# A minibinder against the DUF4065 domain-containing protein from Lactobacillaceae

The binder covers a surface of helices and loops on the DUF4065 domain-containing protein from Lactobacillaceae. Aromatic side chains make up much of this patch, alongside charged residues and stretches of backbone open to hydrogen bonding.

Target sequence: MSMDNFAKHIISVVHNKDQEITNLQLQKIMYFSLQYALRNNLFTQQQLHDIYDEPFLVWRYGPVVKNIYEKYKIYGSDPITENDTQSPKLNVLNSEIIKLSNEDVFDLVDKSHSEHYWKANENKIVGWRSNVAYSLGDIING

Starting binder, 83 residues: LLFKYQGPGIPIDKEKNKSAIKYLKKGVKKLSKKDIEELSKYMYIDEKFNIEIYDENKLVELVMGNPSVPIEFKRGIILLFQA

Co-folded model of the target and the binder:
């Protein structure tokens, strides 16, 4: 189980509802669905250790997992069209993923900007990216 | 559009950025001449919305730091670079 599997799971869940998903949406849905899982104790510590193998970073337009962003940037700003597989252990998140996929992506960006950790580290962004990482504790506290 | 051409930049693929261009079209109508002059340092947009980027990082910094830039234009830039 990994952040890459988590990204693939999110894409699959959204596609199975006959909805489109972009790279920007994917990043925000990953962040807020992981935050939801942490706040609701949906995973064990071992499961979280396995899932969170690549951190969110503080970027100009909110938290981003760098290697997941790089993987899907080939689609530009338009929908991701590749097919992916759900991971059964992540199905506990499906309802929250769908809820987030129906929200305006720019409202999700604004929500991430309003969080304490992003605000406290915004000044470390050079241009539009930083190497400042979120711990799981930073994600829970928001 | 009063964007000043400054030579070739990095072109934006319109076929992969239809959503970004939709926002940029709305935002460009609201840009002031002063903002267009500043933005022209880092990008070019022609009448057909062919877009060339001269300096991605400076463009994003200008757009983020300038409250007079319309929200629709900011959102278009976010979608182009998704950073």
């Amino acid at each position: 189980m990994s952040m890459d599997n988590f990204a693939k799971h999110i894409i699959s869940v959204v596609h199975n509802k006959d909805q489109e998903i972009t790279n920007l949406q994917l990043q925000k849905i990953m962040y807020f669905s992981l935050q939801y899982a942490l706040r609701n104790n949906l995973f064990t510590q071992q499961q979280l250790h396995d899932i969170y193998d690549e951190p969110f970073l503080v970027w100009r337009y909110g938290p981003v997992v760098k290697n997941i962003y790089e993987k899907y940037k080939i689609y530009g700003s338009d929908p991701i069209t590749e097919n992916d597989t759900q991971s059964p252990k992540l199905n506990v998140l499906n309802s929250e993923i769908i809820k987030l996929s129906n929200e305006d992506v720019f409202d999700l960006v604004d929500k991430s900007h309003s969080e304490h950790y992003w605000k406290a580290n915004e000044n470390k962004i050079v241009g539009w990216r930083s190497n400042v990482a979120y711990s799981l504790g930073d994600i829970i506290n928001g | 559009l009063l964007f000043k051409y400054q030579g070739p930049g990095i072109p934006i693929d319109k076929e992969k950025n239809k959503s970004a261009i939709k926002y940029l079209k709305k935002g460009v109508k609201k840009l002031s001449k002063k903002d267009i002059e500043e933005l022209s340092k880092y990008m070019y947009i022609d009448e057909k919305f062919n877009i060339e980027i001269y300096d991605e990082n400076k463009l994003v910094e200008l757009v983020m730091g300038n409250p007079s830039v319309p929200i629709e234009f900011k959102r278009g830039i976010i979608l182009l670079f998704q950073a």

The structures and all effects on binding described here are computed predictions, presumably reasonable but never measured. Each candidate makes one edit to the parent, the best design up to that point.

At the start, binder helix 1 hydrogen bonds to target Ile74, Ser77 and Asp78. Helix 3 lies against target Arg60, Tyr61, Gly127 and Trp128, and helix 4 meets a largely aromatic set that includes Tyr61, Tyr69, Phe106 and Trp128.

## I78W

I78W, in helix 4, is predicted to be deleterious, and the parent stays. Binder Ile78 rests against target Tyr61 and Phe106, whereas the tryptophan candidate cannot be placed reliably on the target. The rigid indole may be too bulky for the space by these rings.

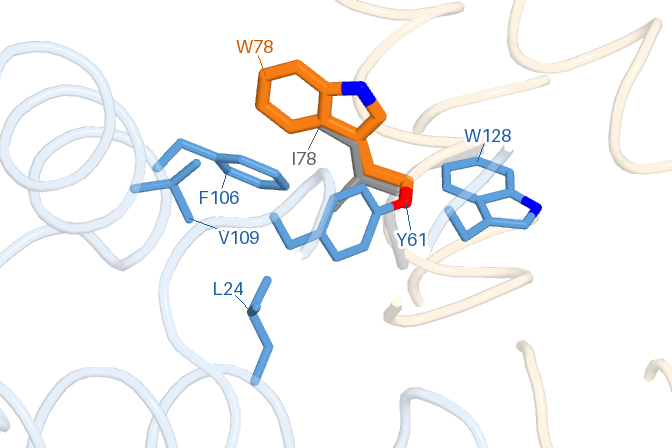
I78W, with the old side chain in gray, the new one in orange, and target Leu24, Tyr61, Phe106, Val109 and Trp128 in blue. The close-ups each come from a single predicted structure, whose polar contacts are dashed; the text follows the consensus of the predictions, so the two can differ.

## E15K

With E15K in helix 1, the modelled interaction gets weaker, so the edit is dropped. Binder Glu15 only grazes target Asp78, and with lysine the binding arrangement becomes uncertain. A positive charge near an aspartate might seem attractive, and the contacts do not explain the loss.

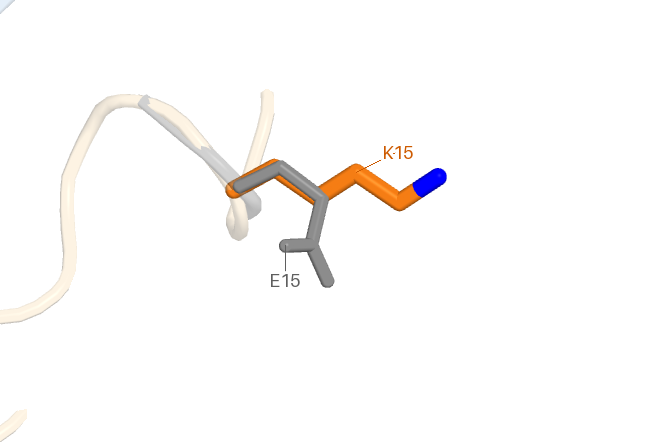
E15K, with no target residue close enough to be drawn.

## M64E

M64E, in helix 3, is computed to be strongly favorable, and this candidate becomes the parent. Like the methionine, binder Glu64 lies against target Arg60 and Tyr61, but it also hydrogen bonds to Tyr61. Elsewhere, binder Val60 gains contact with target Arg60, while binder Leu79 leaves target Ser77. The gain plausibly comes from the new hydrogen bond and a negative charge beside the arginine.

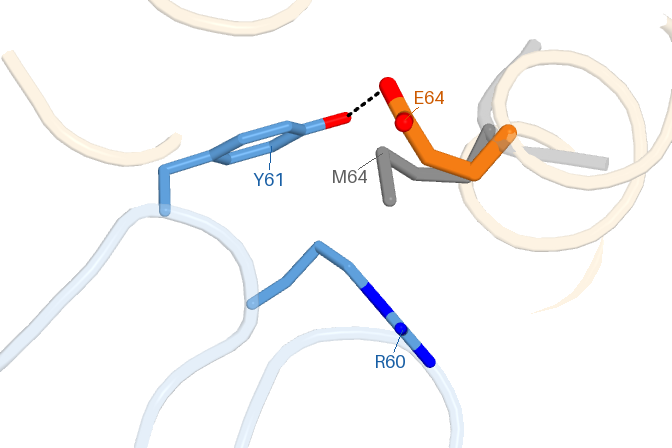
M64E beside target Arg60 and Tyr61.

## E15D

E15D is predicted to be neutral and is not kept. Binder Asp15 brushes target Asp78 as lightly as glutamate does, and binder Val60 loses its contact with target Arg60. Taken with E15K, this suggests that charge matters more than length at this peripheral position.

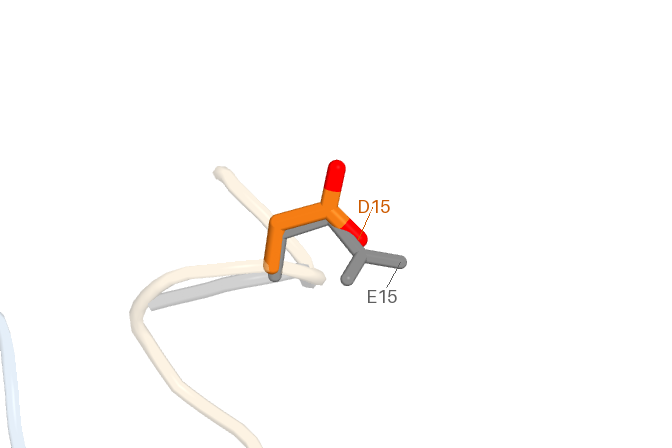
E15D, with no target residue near enough to show.

## F81V

The modelled interaction weakens with F81V in helix 4, and the parent keeps Phe81. Valine preserves both the backbone hydrogen bond to target Tyr69 and the contact with target Trp128. Since the partners are unchanged, the likely cost is that a small side chain covers less of the indole than a phenyl ring does.

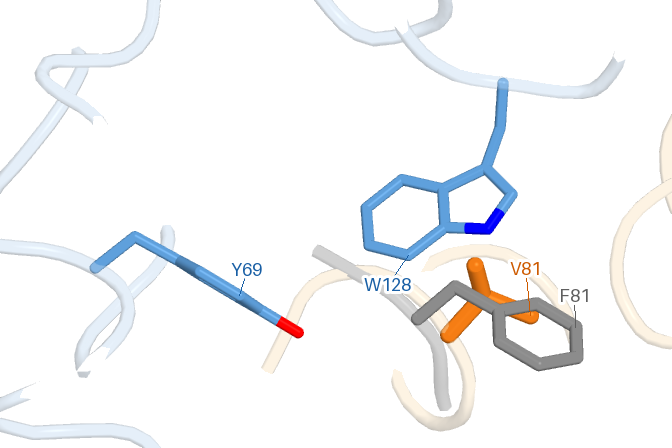
F81V with target Tyr69 and Trp128.

## R75W

R75W, also in helix 4, is computed to be unfavorable and is set aside. Both side chains lie against target Phe106, and binder Ile78 gains a contact with target Leu24. Arginine may offer the phenyl ring a cation–π attraction that neutral tryptophan cannot supply.

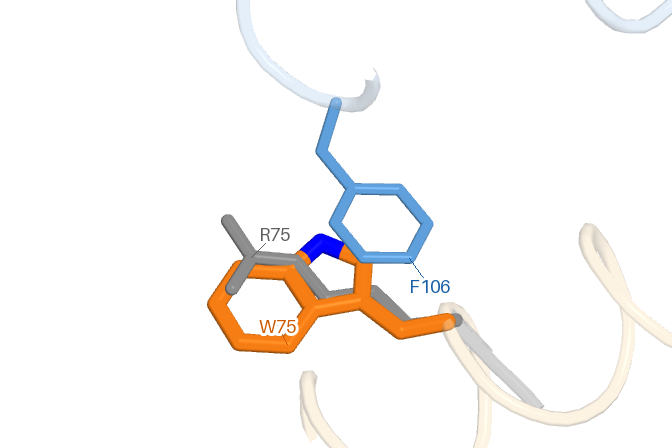
R75W next to target Phe106.

## E64R

Reversing the charge with E64R is predicted to be deleterious, so Glu64 stays. Binder Arg64 forms a salt bridge with target Glu122 and still touches target Arg60, but it gives up the packing and hydrogen bond with target Tyr61. That loss, together with like charges close to each other, probably outweighs the salt bridge.

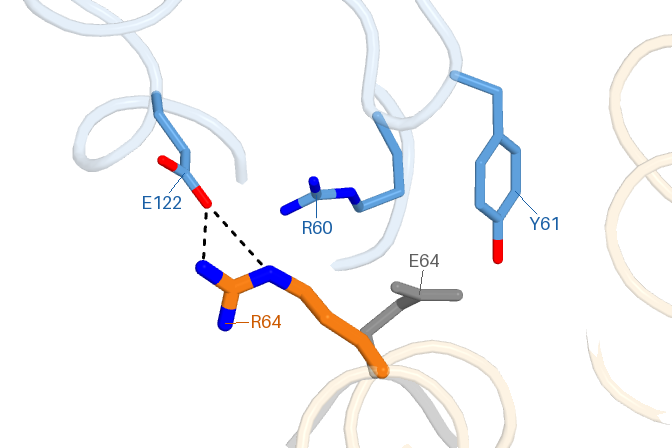
E64R among target Arg60, Tyr61 and Glu122.

## R75I

R75I makes the modelled interaction much weaker and is discarded. In the parent, Arg75 leans on target Phe106; with isoleucine, no dependable arrangement of the complex emerges. A short, branched, uncharged side chain may be unable to lie across the ring.

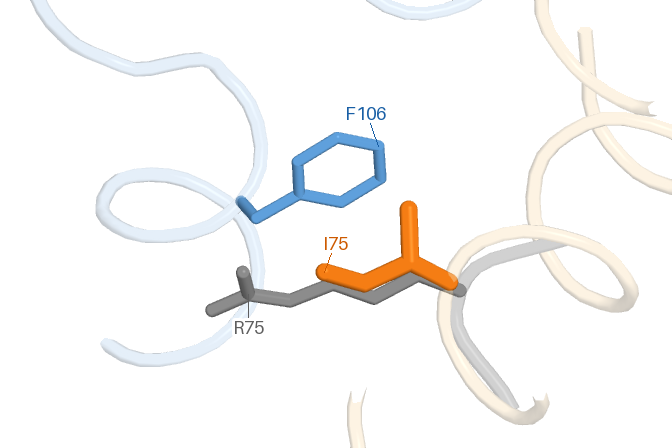
R75I with target Phe106.

## K18H

K18H, in helix 1, leaves the modelled interaction about the same, and the parent stands. Binder His18 keeps the backbone hydrogen bond to target Asp78 and adds one from its side chain. The extra bond brings no evident benefit, perhaps because the backbone does the essential work here.

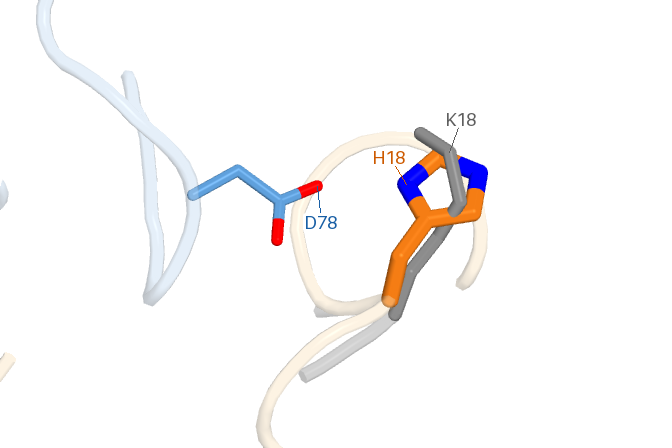
K18H beside target Asp78.

## E64F

E64F is computed to be strongly unfavorable and is not carried forward. Phenylalanine removes the carboxylate that hydrogen bonds to target Tyr61 beside Arg60, and the binder's placement becomes unreliable. With methionine and arginine also trailing glutamate, the site appears to prefer an acidic hydrogen bond acceptor to hydrophobic bulk or positive charge.

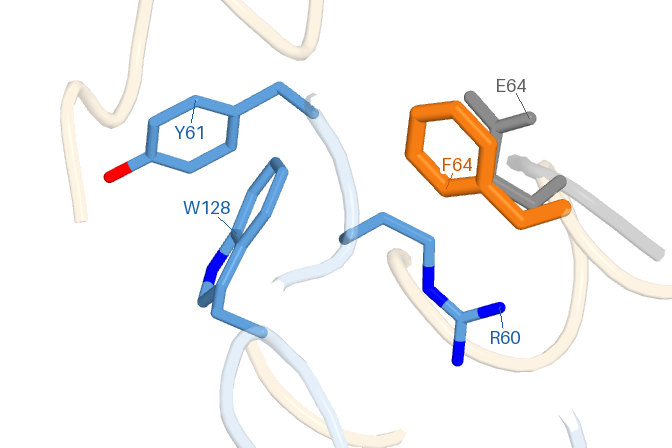
E64F with target Arg60, Tyr61 and Trp128.

## R75Y

The prediction for R75Y is deleterious, and the parent retains Arg75. Tyrosine maintains the contact with target Phe106. Like tryptophan, it costs less than isoleucine, which suggests that a large, flat group partly substitutes for arginine's guanidinium.

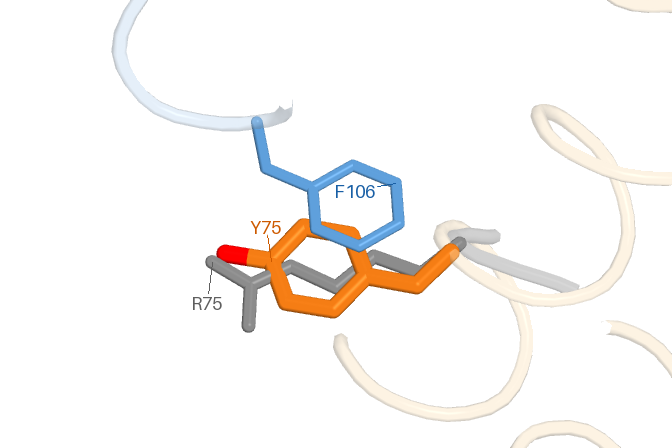
R75Y next to target Phe106.

## A83N

At the binder's C-terminus, A83N is computed to be unfavorable and is dropped. Binder Ala83 touches target Ser77. Asparagine keeps that contact, reaches target Leu24, and hydrogen bonds to target Thr22 and the backbone of Asn23 and Leu24. Meanwhile, binder Asn17 loses its backbone hydrogen bond to target Asp78. The new bonds may not repay that loss and the cost of stripping water from an amide.

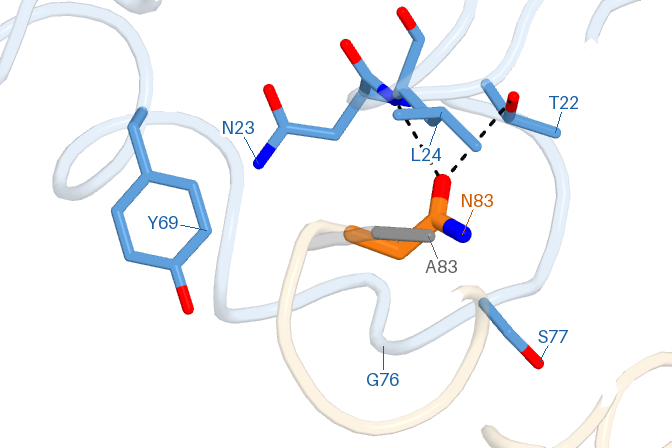
A83N among target Thr22, Asn23, Leu24, Tyr69, Gly76 and Ser77.

## A83I

With A83I the modelled interaction gets weaker, so Ala83 remains. Isoleucine trades target Ser77 for the aromatic cluster of Trp59, Tyr61, Tyr69 and Trp128. Binder Asn57 gains a hydrogen bond to target Trp128, and binder Gln82 gains one to the backbone of target Leu24.

However, binder Asn17, Lys18 and Ser19 all lose their backbone hydrogen bonds to target Asp78. Both larger residues at position 83 therefore seem to gain local contacts at the expense of helix 1.

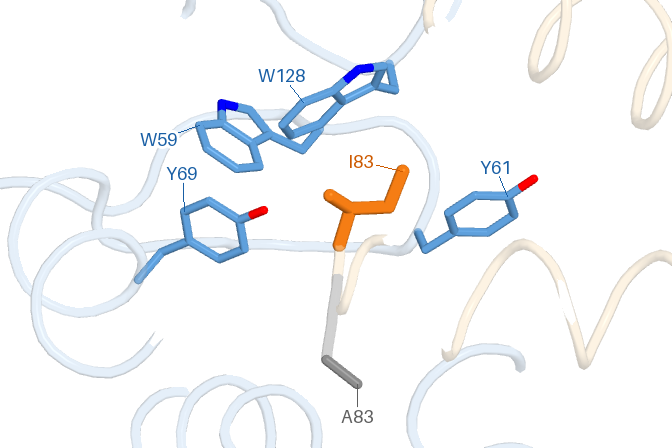
A83I, with the old binder laid onto the new pose, near target Trp59, Tyr61, Tyr69 and Trp128.

## N57D

N57D, in helix 3, is predicted to be beneficial and joins M64E in the parent. Asparagine and aspartate both sit against target Gly127, so that contact does not explain the gain. One possibility is that negative charge suits this target loop, which also carries Arg129.

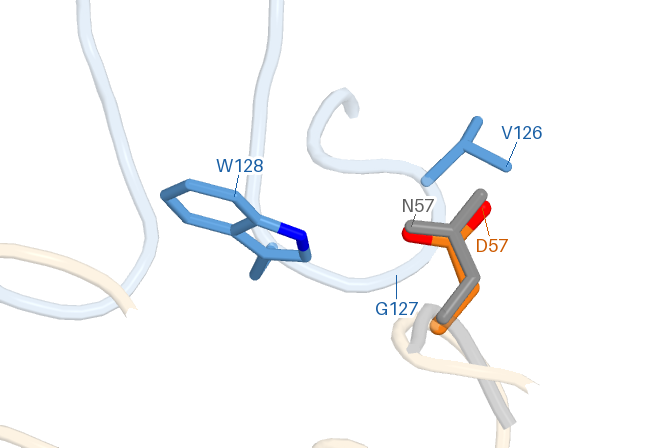
N57D beside target Val126, Gly127 and Trp128.

## E61K

One helical turn along, E61K is predicted to be strongly deleterious and is rejected. Binder Glu61 rests on target Gly127 and hydrogen bonds to its backbone, while Lys61 makes no lasting contact with the target. Lysine cannot replace a carboxylate as a hydrogen bond acceptor, which probably loosens the hold on this loop.

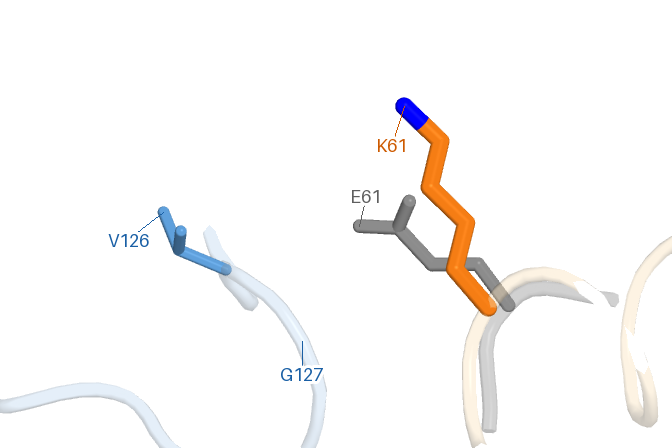
E61K with target Val126 and Gly127.

## R75N

The modelled interaction becomes much weaker with R75N, and the parent is unchanged. Asparagine still touches target Phe106, but binder Gln82 loses contact with target Trp128. Both short replacements fare worse than both aromatic ones, so reach and a broad, flat end group appear to matter, with arginine's charge perhaps adding more.

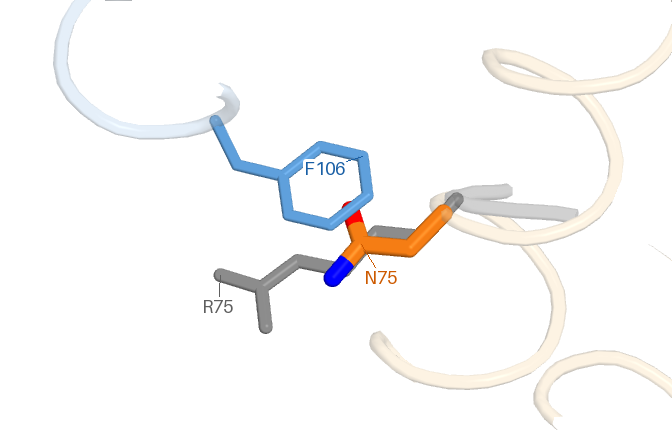
R75N next to target Phe106.

## I78M

I78M is computed to be favorable, and the candidate becomes the parent. Binder Met78 keeps the contacts with target Tyr61 and Phe106 and extends to Leu24 and Val109. Binder Gln82 shifts from target Trp59 and Tyr61 to lie against Asn23 and hydrogen bond to the backbone of Asn23 and Leu24. Binder Asn17 loses its backbone hydrogen bond to target Asp78, a loss that is evidently tolerable here. Flexible methionine probably fills a hydrophobic recess that isoleucine underfills and tryptophan fits poorly.

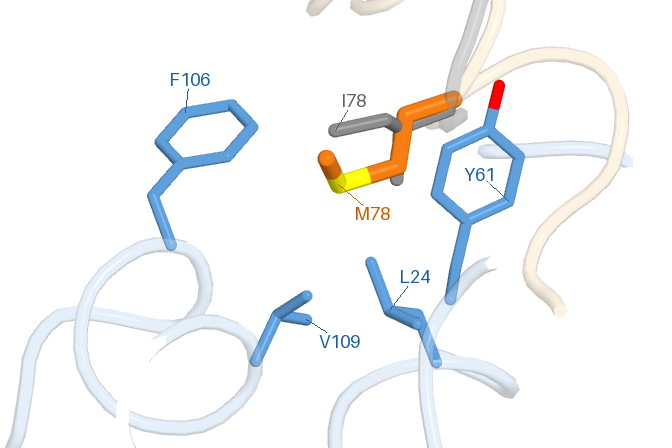
I78M among target Leu24, Tyr61, Phe106 and Val109.

## The design with M64E, N57D and I78M

The best design carries M64E, N57D and I78M. Its modelled interaction is much stronger than that of the starting binder, and its interface is predicted with confidence. In this complex, binder Glu56 and Asp57 hydrogen bond to target Trp128, and binder Lys18 forms a salt bridge with target Asp78. Binder Ala83 now sits against target Trp59, Tyr69 and Trp128.

Final sequence: LLFKYQGPGIPIDKEKNKSAIKYLKKGVKKLSKKDIEELSKYMYIDEKFNIEIYDEDKLVELVEGNPSVPIEFKRGIMLLFQA

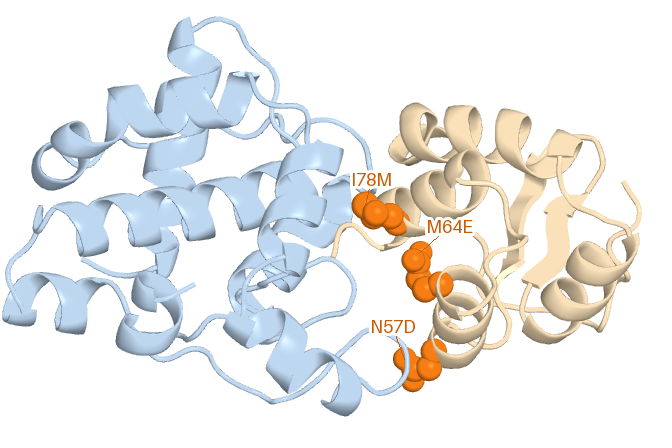
The whole final complex, with the target in pale blue, the binder in pale orange, and the side chains changed by N57D, M64E and I78M as orange spheres.

## What this target wants from a binder

Along binder helix 3, the predictions favor acidic side chains: Glu64 beside target Arg60 and Tyr61, and Asp57 and Glu61 at the target loop holding Gly127 and Trp128. They disfavor positive charge at 61 or 64 and a hydrophobic residue at 64.

On helix 4, they favor side chains matched to the target's rings: flexible methionine at 78 between target Leu24, Tyr61, Phe106 and Val109, arginine at 75 against target Phe106, and phenylalanine at 81 against target Trp128. The substitutions to avoid are tryptophan at 78, valine at 81, and aromatic or especially short residues at 75.

Helix 1 holds target Ser77 and Asp78 largely through backbone hydrogen bonds, and it tolerates histidine at 18 and aspartate, though not lysine, at 15. At binder position 83, the predictions favor a small alanine, since the larger residues tried add local contacts yet weaken the modelled interaction as a whole.